Engineer: An arginine on one of the target's strands stands out at this site, in a patch it shares with acidic and hydrophobic side chains. The target is a RelE/ParE family toxin from a Nocardiopsis type II toxin-antitoxin system, and the binder is a nanobody.

Target: MYKVDFDDVAKEQLRELPEHLRPPLAALMDLLELQPWSGAPYNRARPDANIRVHSLGEESQCSVIYLIVDHLELVEILRIIWVD

Starting nanobody: QVQLVESGGGLVQAGGSLRLSCAASGRTSSTKTMGWFRQAPGKEREFVAAIYLKVGATYYADSVKGRFTISRDNAKNTVYLQMNSLKPEDTAVYYCAADVKPPLDPYDPEGYDYWGQGTQVTVSS

Folding the sequences together gives this model.
């Protein structure tokens, strides 16, 4: 079971996250603890890379970009980006 | 506000080894990623290796995997590139680079905020 942690940039973005996106973000954190590799590659030219993306919201208006470190069983959230 | 100084370059025969160092100074607490790029005359700058300092995740160009190792000493604000089994095609100026944000694409030189002056590595046949 992977531990999920946040980079300082992502922490700042989390502070400003619209309230309607907080429940799906929490659900995503639970998913990443169990299935960190479920996200799409951030760079499609590097499909096996450890930087992955999930989309949130009914219109996929929020992207969560994260790093997987398998040998530490760690997920590091790098960015939380949304469009209003 | 971050200065990077490379050292450890030189002339070495094919099959030999060198260890490059990059010392960071200034506001080093803001630095999240450090990496190595290289440029041979007449060629574009090429990614070599990078390390995400917080967690130690590493990235390598395919051309150097298994031969080069990037490592860090966070107490000294220094990263190292151990280069083994050197080939003439490794000849280049090696540049240290640093990013104050976790990299979304550590392979892209455009994502790095600070650069060193470079150190020459020459591998003779």
């Amino acid at each position: 079971m992977y531990k999920v942690d946040f980079d300082d940039v992502a922490k700042e973005q989390l502070r400003e996250l619209p309230e309607h996106l907080r429940p799906p973000l929490a659900a995503l954190m639970d998913l990443l603890e169990l299935q960190p590799w479920s996200g799409a590659p951030y760079n499609r030219a590097r499909p096996d890379a450890n930087i992955r993306v999930h989309s949130l919201g009914e219109e996929s208006q929020c992207s969560v970009i994260y790093l997987i470190v398998d040998h530490l069983e760690l997920v590091e959230i790098l960015r939380i980006i949304w469009v209003d | 506000q971050v200065q990077l100084v490379e050292s450890g370059g030189g002339l070495v025969q094919a099959g030999g080894s060198l260890r490059l160092s990059c010392a960071a100074s200034g506001r080093t607490s803001s630095t999240k990623t450090m990496g190595w790029f290289r440029q041979a005359p007449g060629k574009e700058r090429e990614f070599v290796a990078a390390i995400y300092l917080k967690v130690g995740a590493t990235y390598y160009a395919d051309s150097v995997k298994g031969r080069f190792t990037i490592s860090r000493d966070n107490a000294k604000n220094t990263v190292y590139l151990q280069m083994n089994s050197l080939k003439p095609e490794d000849t280049a100026v090696y540049y240290c680079a640093a990013d104050v944000k976790p990299p979304l694409d550590p392979y892209d030189p455009e994502g790095y905020d600070y650069w060193g002056q470079g150190t020459q590595v020459t591998v003779s046949s």

How do they meet?

Analyst: All structures and binding effects here come from prediction, with no laboratory measurement behind them. Numbering runs sequentially along each chain, without an antibody scheme.

The binder's Lys32 in CDR1 forms salt bridges with target Asp7 and Asp8. In CDR2, Tyr52 hydrogen-bonds to target Asp7 and Glu76 and lies against Leu67 and Leu78, while Lys54 pairs with target Asp5 and Glu76. In CDR3, Leu104 rests against the target's Tyr42, Ile65, Leu78 and that arginine, Arg79.

Engineer: With that design as the parent, what does Asp105Glu + Tyr107Phe do in CDR3?

Analyst: Computed binding stays about level. Asp105 grazes target Asn43, and the longer glutamate only brushes Asn43 and Tyr42. Phenylalanine leans on target Arg46 as tyrosine does, suggesting that this contact needs no hydroxyl. The binder's Lys32 loses its bridge to Asp7, and the parent is unchanged.

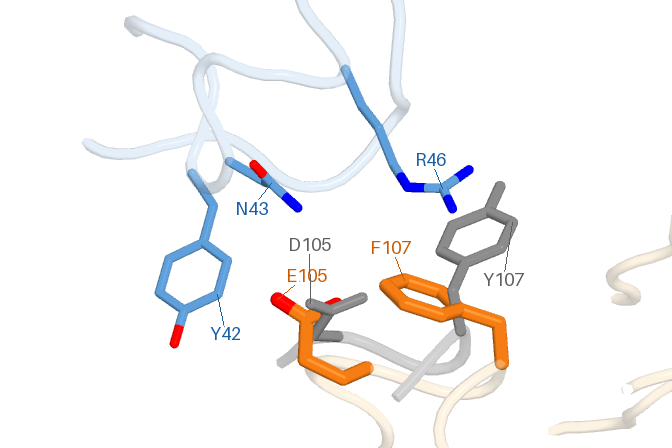
Asp105Glu + Tyr107Phe near target Tyr42, Asn43 and Arg46, with old side chains gray, new ones orange and target residues blue. These views use one predicted model apiece and draw its polar contacts as dashes; the text counts only contacts that most of the models share.

Engineer: What about Lys54His + Leu104Gln?

Analyst: Computed binding goes down, and the candidate has no reliable pose. Mostly neutral histidine is probably a poor substitute for a lysine between target Asp5 and Glu76. Glutamine also replaces leucine's hydrophobic tip, so either mutation could be responsible.

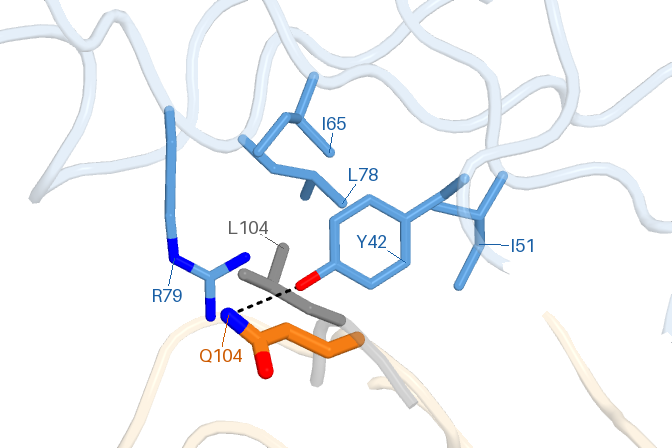
Leu104Gln with target Tyr42, Ile65, Leu78 and Arg79.

Engineer: And Pro102Glu + Leu104Ile, both in CDR3?

Analyst: This pair also lowers computed binding, leaving the complex too uncertain to read contacts from. In the parent, Pro102 sits against target Asp7 and Leu78. Glutamate could loosen the loop and repel that aspartate, but its effect can't be separated from isoleucine's different branching.

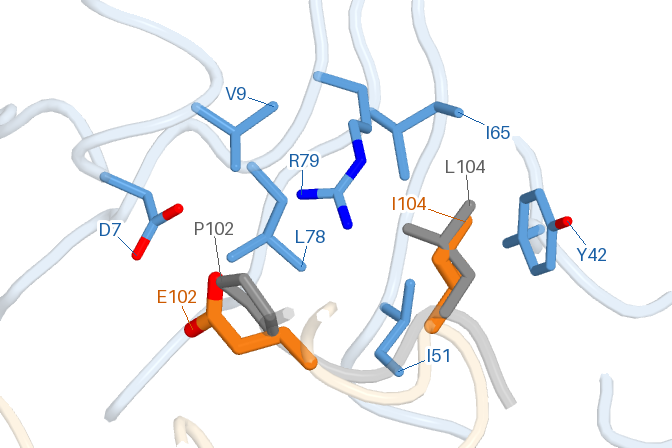
Pro102Glu + Leu104Ile amid target Asp7, Tyr42, Leu78 and Arg79.

Engineer: How does Tyr52Leu + Leu104Ala fare?

Analyst: Computed binding goes down sharply, with no trustworthy placement. Leucine can't make tyrosine's hydrogen bonds to target Asp7 and Glu76, and alanine is too short to fill the space beside target Ile65 and Leu78. Two well-connected positions may be weakened at once.

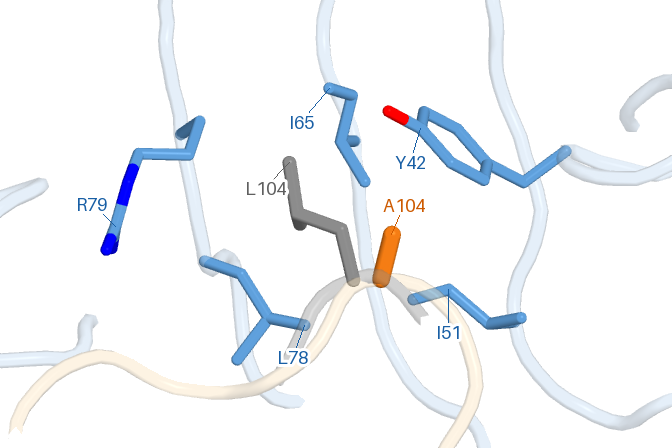
Leu104Ala facing target Tyr42, Ile65, Leu78 and Arg79.

Engineer: Suppose the mutations are Tyr52Ile + Asp105Tyr.

Analyst: The drop in computed binding is again large, and the pose is unresolved. Isoleucine lacks both the ring and the hydroxyl that Tyr52 uses on the target. Asp105 only skims target Asn43, so I suspect position 52, although a bulky tyrosine at 105 could also interfere.

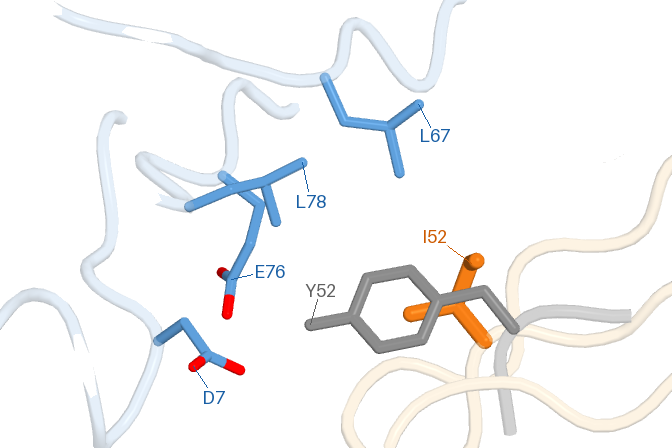
Tyr52Ile beside target Asp7, Leu67, Glu76 and Leu78.

Engineer: What happens with Tyr52His + Leu104Ala?

Analyst: Computed binding holds roughly steady. Of the old contacts, histidine keeps only target Leu67 and alanine only target Tyr42. New packing may compensate: the binder's Val55, Ala57 and Pro106 meet target Glu76, Leu67 and Ile51, respectively. This candidate differs from Tyr52Leu + Leu104Ala only at 52, so histidine suits that spot better than leucine, perhaps because it is flat and polar. The parent stays.

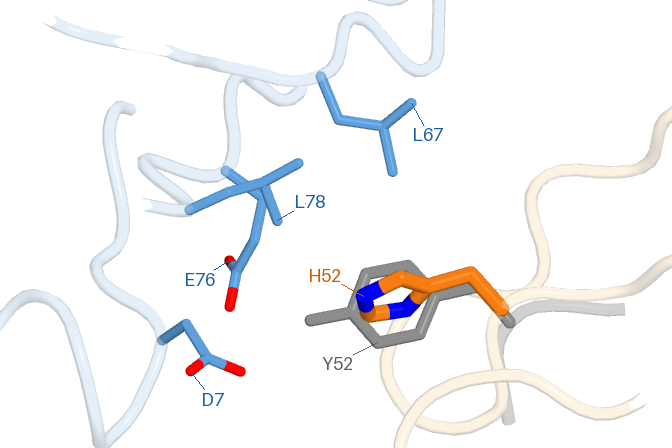
Tyr52His beside target Asp7, Leu67, Glu76 and Leu78.

Engineer: Where does Leu104Ser + Tyr107Asn leave things?

Analyst: Down in computed binding, and without a dependable pose. Both side chains become smaller and more polar, which plausibly costs packing around target Tyr42 and Arg46. Since alanine at 104 can be tolerated, small size there isn't a sufficient explanation.

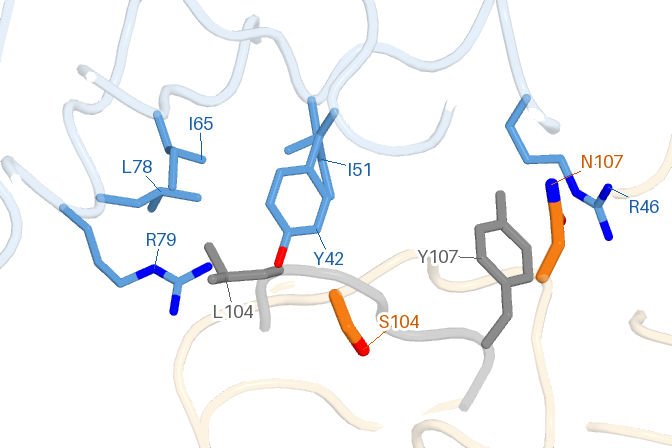
Leu104Ser + Tyr107Asn near target Tyr42, Arg46, Leu78 and Arg79.

Engineer: And combining Tyr52Leu + Tyr107Phe?

Analyst: Computed binding falls, and the nanobody finds no convincing position. Phe107 preserves the contact with target Arg46 in an earlier candidate, so the likelier cause is losing Tyr52's ring and hydrogen bonds.

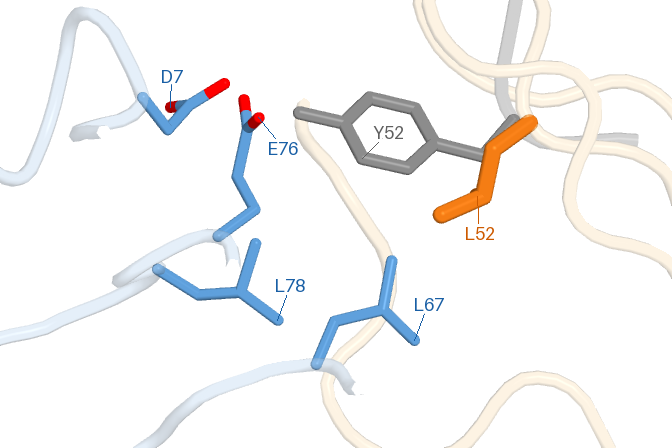
Tyr52Leu beside target Asp7, Leu67, Glu76 and Leu78.

Engineer: What comes of Thr31Ile + Ala57Ser, in CDR1 and CDR2?

Analyst: Computed binding goes up. Ala57 only grazes target Leu67 and Val69, whereas serine hydrogen-bonds to Asn50 on a target loop, adding a polar contact with little bulk. Position 31 has no steady contact before or after. Serine is the more visible explanation, but it isn't tested alone. Both mutations enter the new parent.

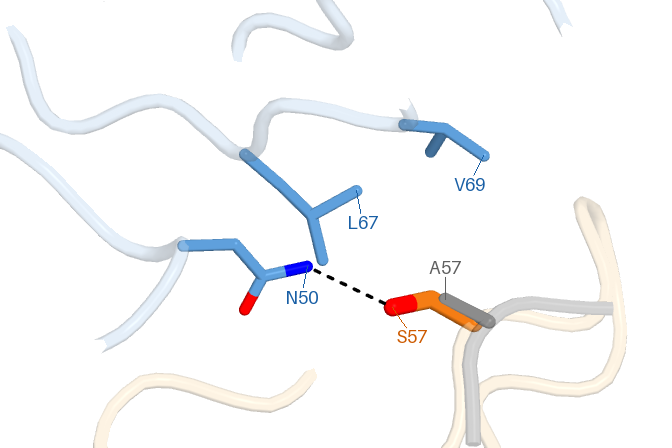
Ala57Ser near target Asn50, Leu67 and Val69.

Engineer: On that parent, what does Lys54Arg + Leu104Ile give?

Analyst: It takes computed binding down. Arginine keeps the salt bridge to target Glu76 but misses Asp5, so matching lysine's charge may not be enough. Isoleucine still touches target Tyr42, Ile65 and Arg79 but loses Leu78. The binder's Lys32 also lets go of Asp7, and Tyr52 stops packing against Glu76.

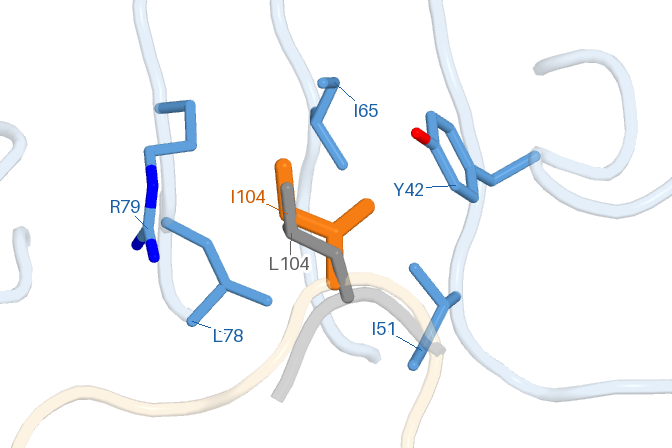
Leu104Ile with target Tyr42, Ile65, Leu78 and Arg79.

Engineer: How about Leu104Glu + Glu110Asp in CDR3?

Analyst: Computed binding goes up with this pair. Glutamate gives up leucine's contacts with target Ile65 and Leu78, but hydrogen-bonds to Tyr42 and forms a salt bridge with Arg79 while still lying against both. A carboxylate seems to satisfy polar groups that leucine merely covers.

The binder's Pro102 gains packing with target Val9 and Arg79, and Pro103 with Leu78, although Lys32 loses its bridge to Asp8 and Tyr52 its hydrogen bond to Glu76. Position 110 has no steady contact either way, so its share is unknown. This candidate becomes the parent.

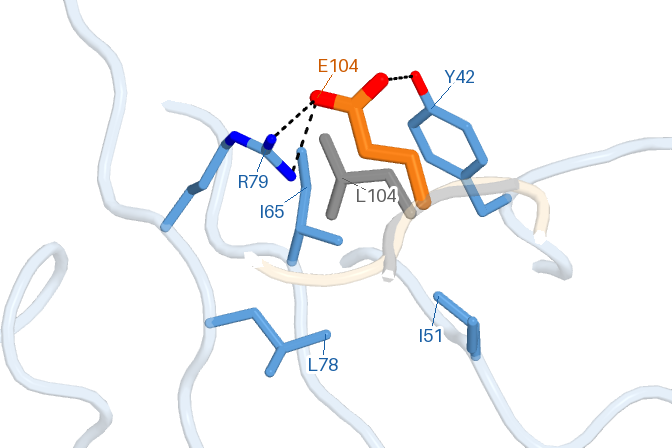
Leu104Glu with target Tyr42, Ile65, Leu78 and Arg79.

Engineer: What is the effect of Pro103Leu + Pro106Val?

Analyst: A decline in computed binding. Leu103 keeps target Leu78, adds Leu67 and makes a backbone hydrogen bond to Arg79, and the binder's Lys32 regains Asp8. Against that, Val106 loses proline's light touch on target Ile51, and the binder's Asp105 loses a hydrogen bond to Asn43. These contacts don't clearly explain the result; the prolines may help hold the loop's shape.

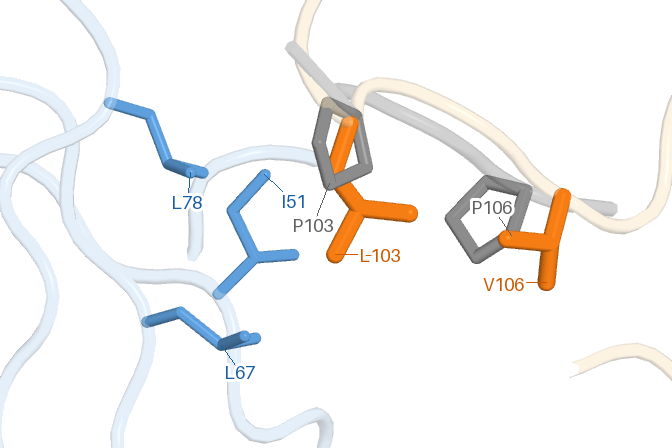
Pro103Leu + Pro106Val near target Ile51, Leu67 and Leu78.

Engineer: And Tyr52Phe + Glu104Arg?

Analyst: Computed binding goes down. Arg104 puts a positive charge close to target Arg79 where the parent has a salt bridge, so repulsion is likely. Phe52 keeps target Leu67 and gains Ile51, but leaves Glu76 and Leu78. The binder's Val55 picks up Glu76, while Pro102 loses Leu78. Both mutations may contribute.

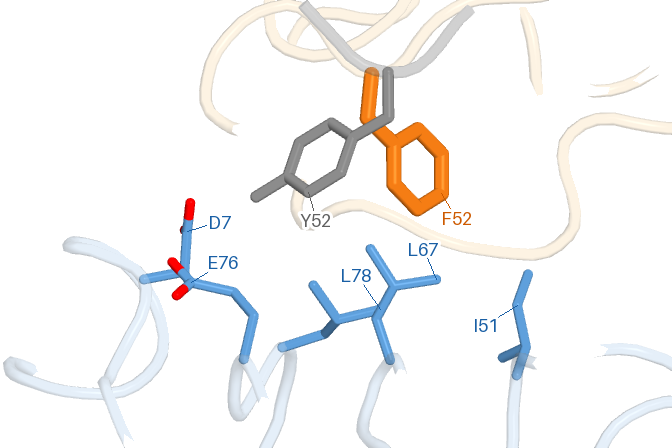
Tyr52Phe among target Asp7, Ile51, Leu67, Glu76 and Leu78.

Engineer: What does the prediction make of Tyr52His + Pro103Arg?

Analyst: Computed binding goes down steeply, with no credible pose. The parent's Tyr52 and Pro103 both lie against target Leu78, so that patch may lose cover from two sides. Arginine also adds positive charge near target Arg79. Histidine's earlier tolerance comes with a different parent and partner mutation, so it needn't transfer.

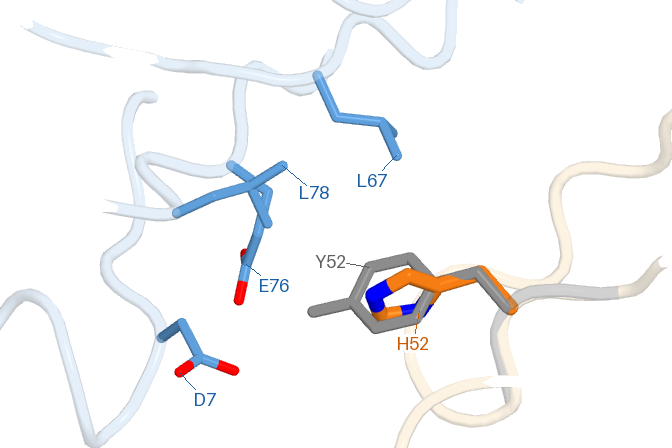
Tyr52His laid onto the parent's pose, with target Asp7, Leu67, Glu76 and Leu78.

Engineer: How does Val55Thr + Lys101Gln compare?

Analyst: Its computed binding is lower. Val55 in CDR2 touches target Val69 and Leu74, while threonine keeps only Val69. Trading a methyl for a hydroxyl probably suits that hydrophobic patch poorly. Position 101 in CDR3 just brushes target Arg79 with either residue, so its contacts explain little.

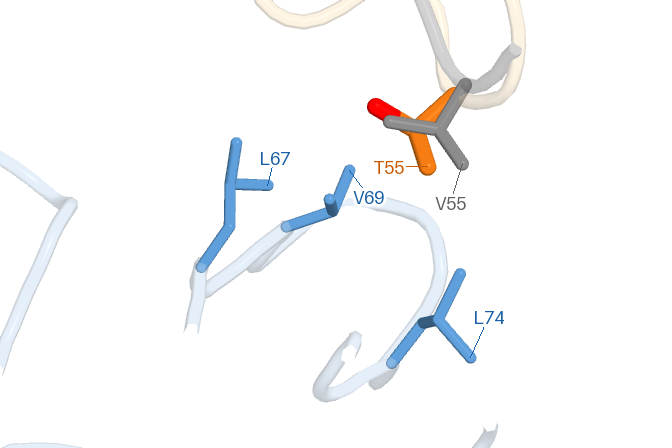
Val55Thr near target Leu67, Val69 and Leu74.

Engineer: What about Tyr59Thr + Glu104Asp?

Analyst: Computed binding goes up. Aspartate keeps the hydrogen bond and packing with target Tyr42 and the salt bridge to Arg79, though it no longer packs against that arginine. In CDR2, Thr59 gives up tyrosine's hydrogen bond and packing with target Asn50. The binder's Tyr52 recovers its hydrogen bond to Glu76, while Val55 loses Val69. The shorter acid may let the nanobody seat better, but the contacts don't settle which mutation helps. Both are kept.

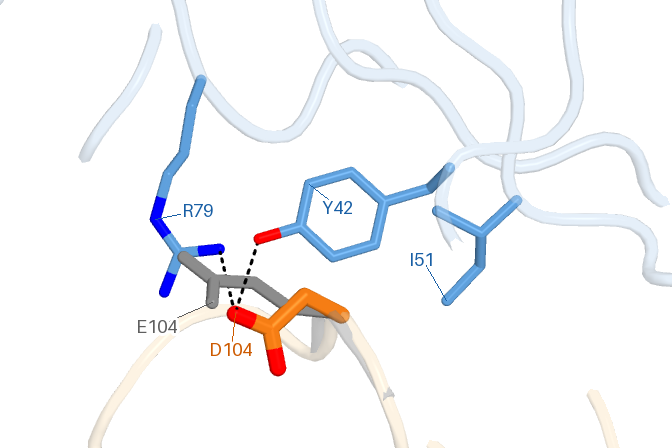
Glu104Asp with target Tyr42, Ile51 and Arg79.

Engineer: Which design is best overall?

Analyst: That last candidate, which carries Thr31Ile + Ala57Ser + Tyr59Thr + Leu104Asp + Glu110Asp relative to the start. Its computed binding is far higher than the starting design's, though the predicted interface is only moderately confident.

Final nanobody: QVQLVESGGGLVQAGGSLRLSCAASGRTSSIKTMGWFRQAPGKEREFVAAIYLKVGSTTYADSVKGRFTISRDNAKNTVYLQMNSLKPEDTAVYYCAADVKPPDDPYDPDGYDYWGQGTQVTVSS

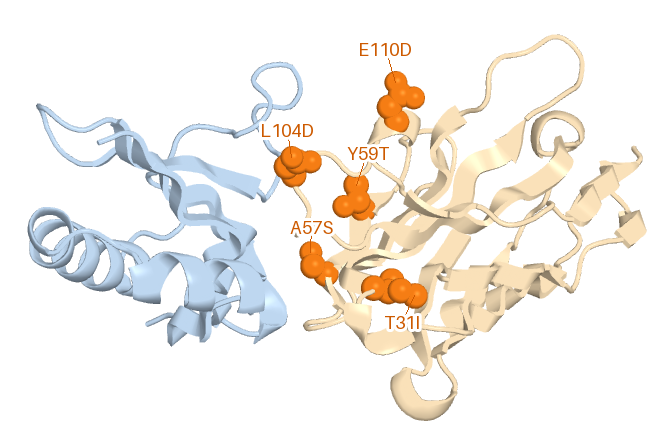
The whole final complex, with the target pale blue, the binder pale orange and side chains that differ from the start as orange spheres.

Engineer: So what does this target want from a binder?

Analyst: The predictions favor matching charges on either side of a hydrophobic patch. Binder Lys32 and Lys54 serve the target's acidic Asp7, Asp5 and Glu76, while an acid at binder position 104 pairs with target Arg79 and hydrogen-bonds to Tyr42.

Between them, they favor binder Tyr52, with its ring on target Leu67 and Leu78 and hydrogen bonds to Asp7 and Glu76, and prolines at 102 and 103 against Leu78. Around the edge, they favor hydrophobic Val55 for target Leu74, small polar Ser57 for Asn50, Asp105 for Asn43, and an aromatic ring at 107 for Arg46.

They disfavor aliphatic side chains at 52, a positive charge at 104, and replacing Lys54, Val55 or the CDR3 prolines. Because the mutations come in pairs, each of these preferences remains an inference.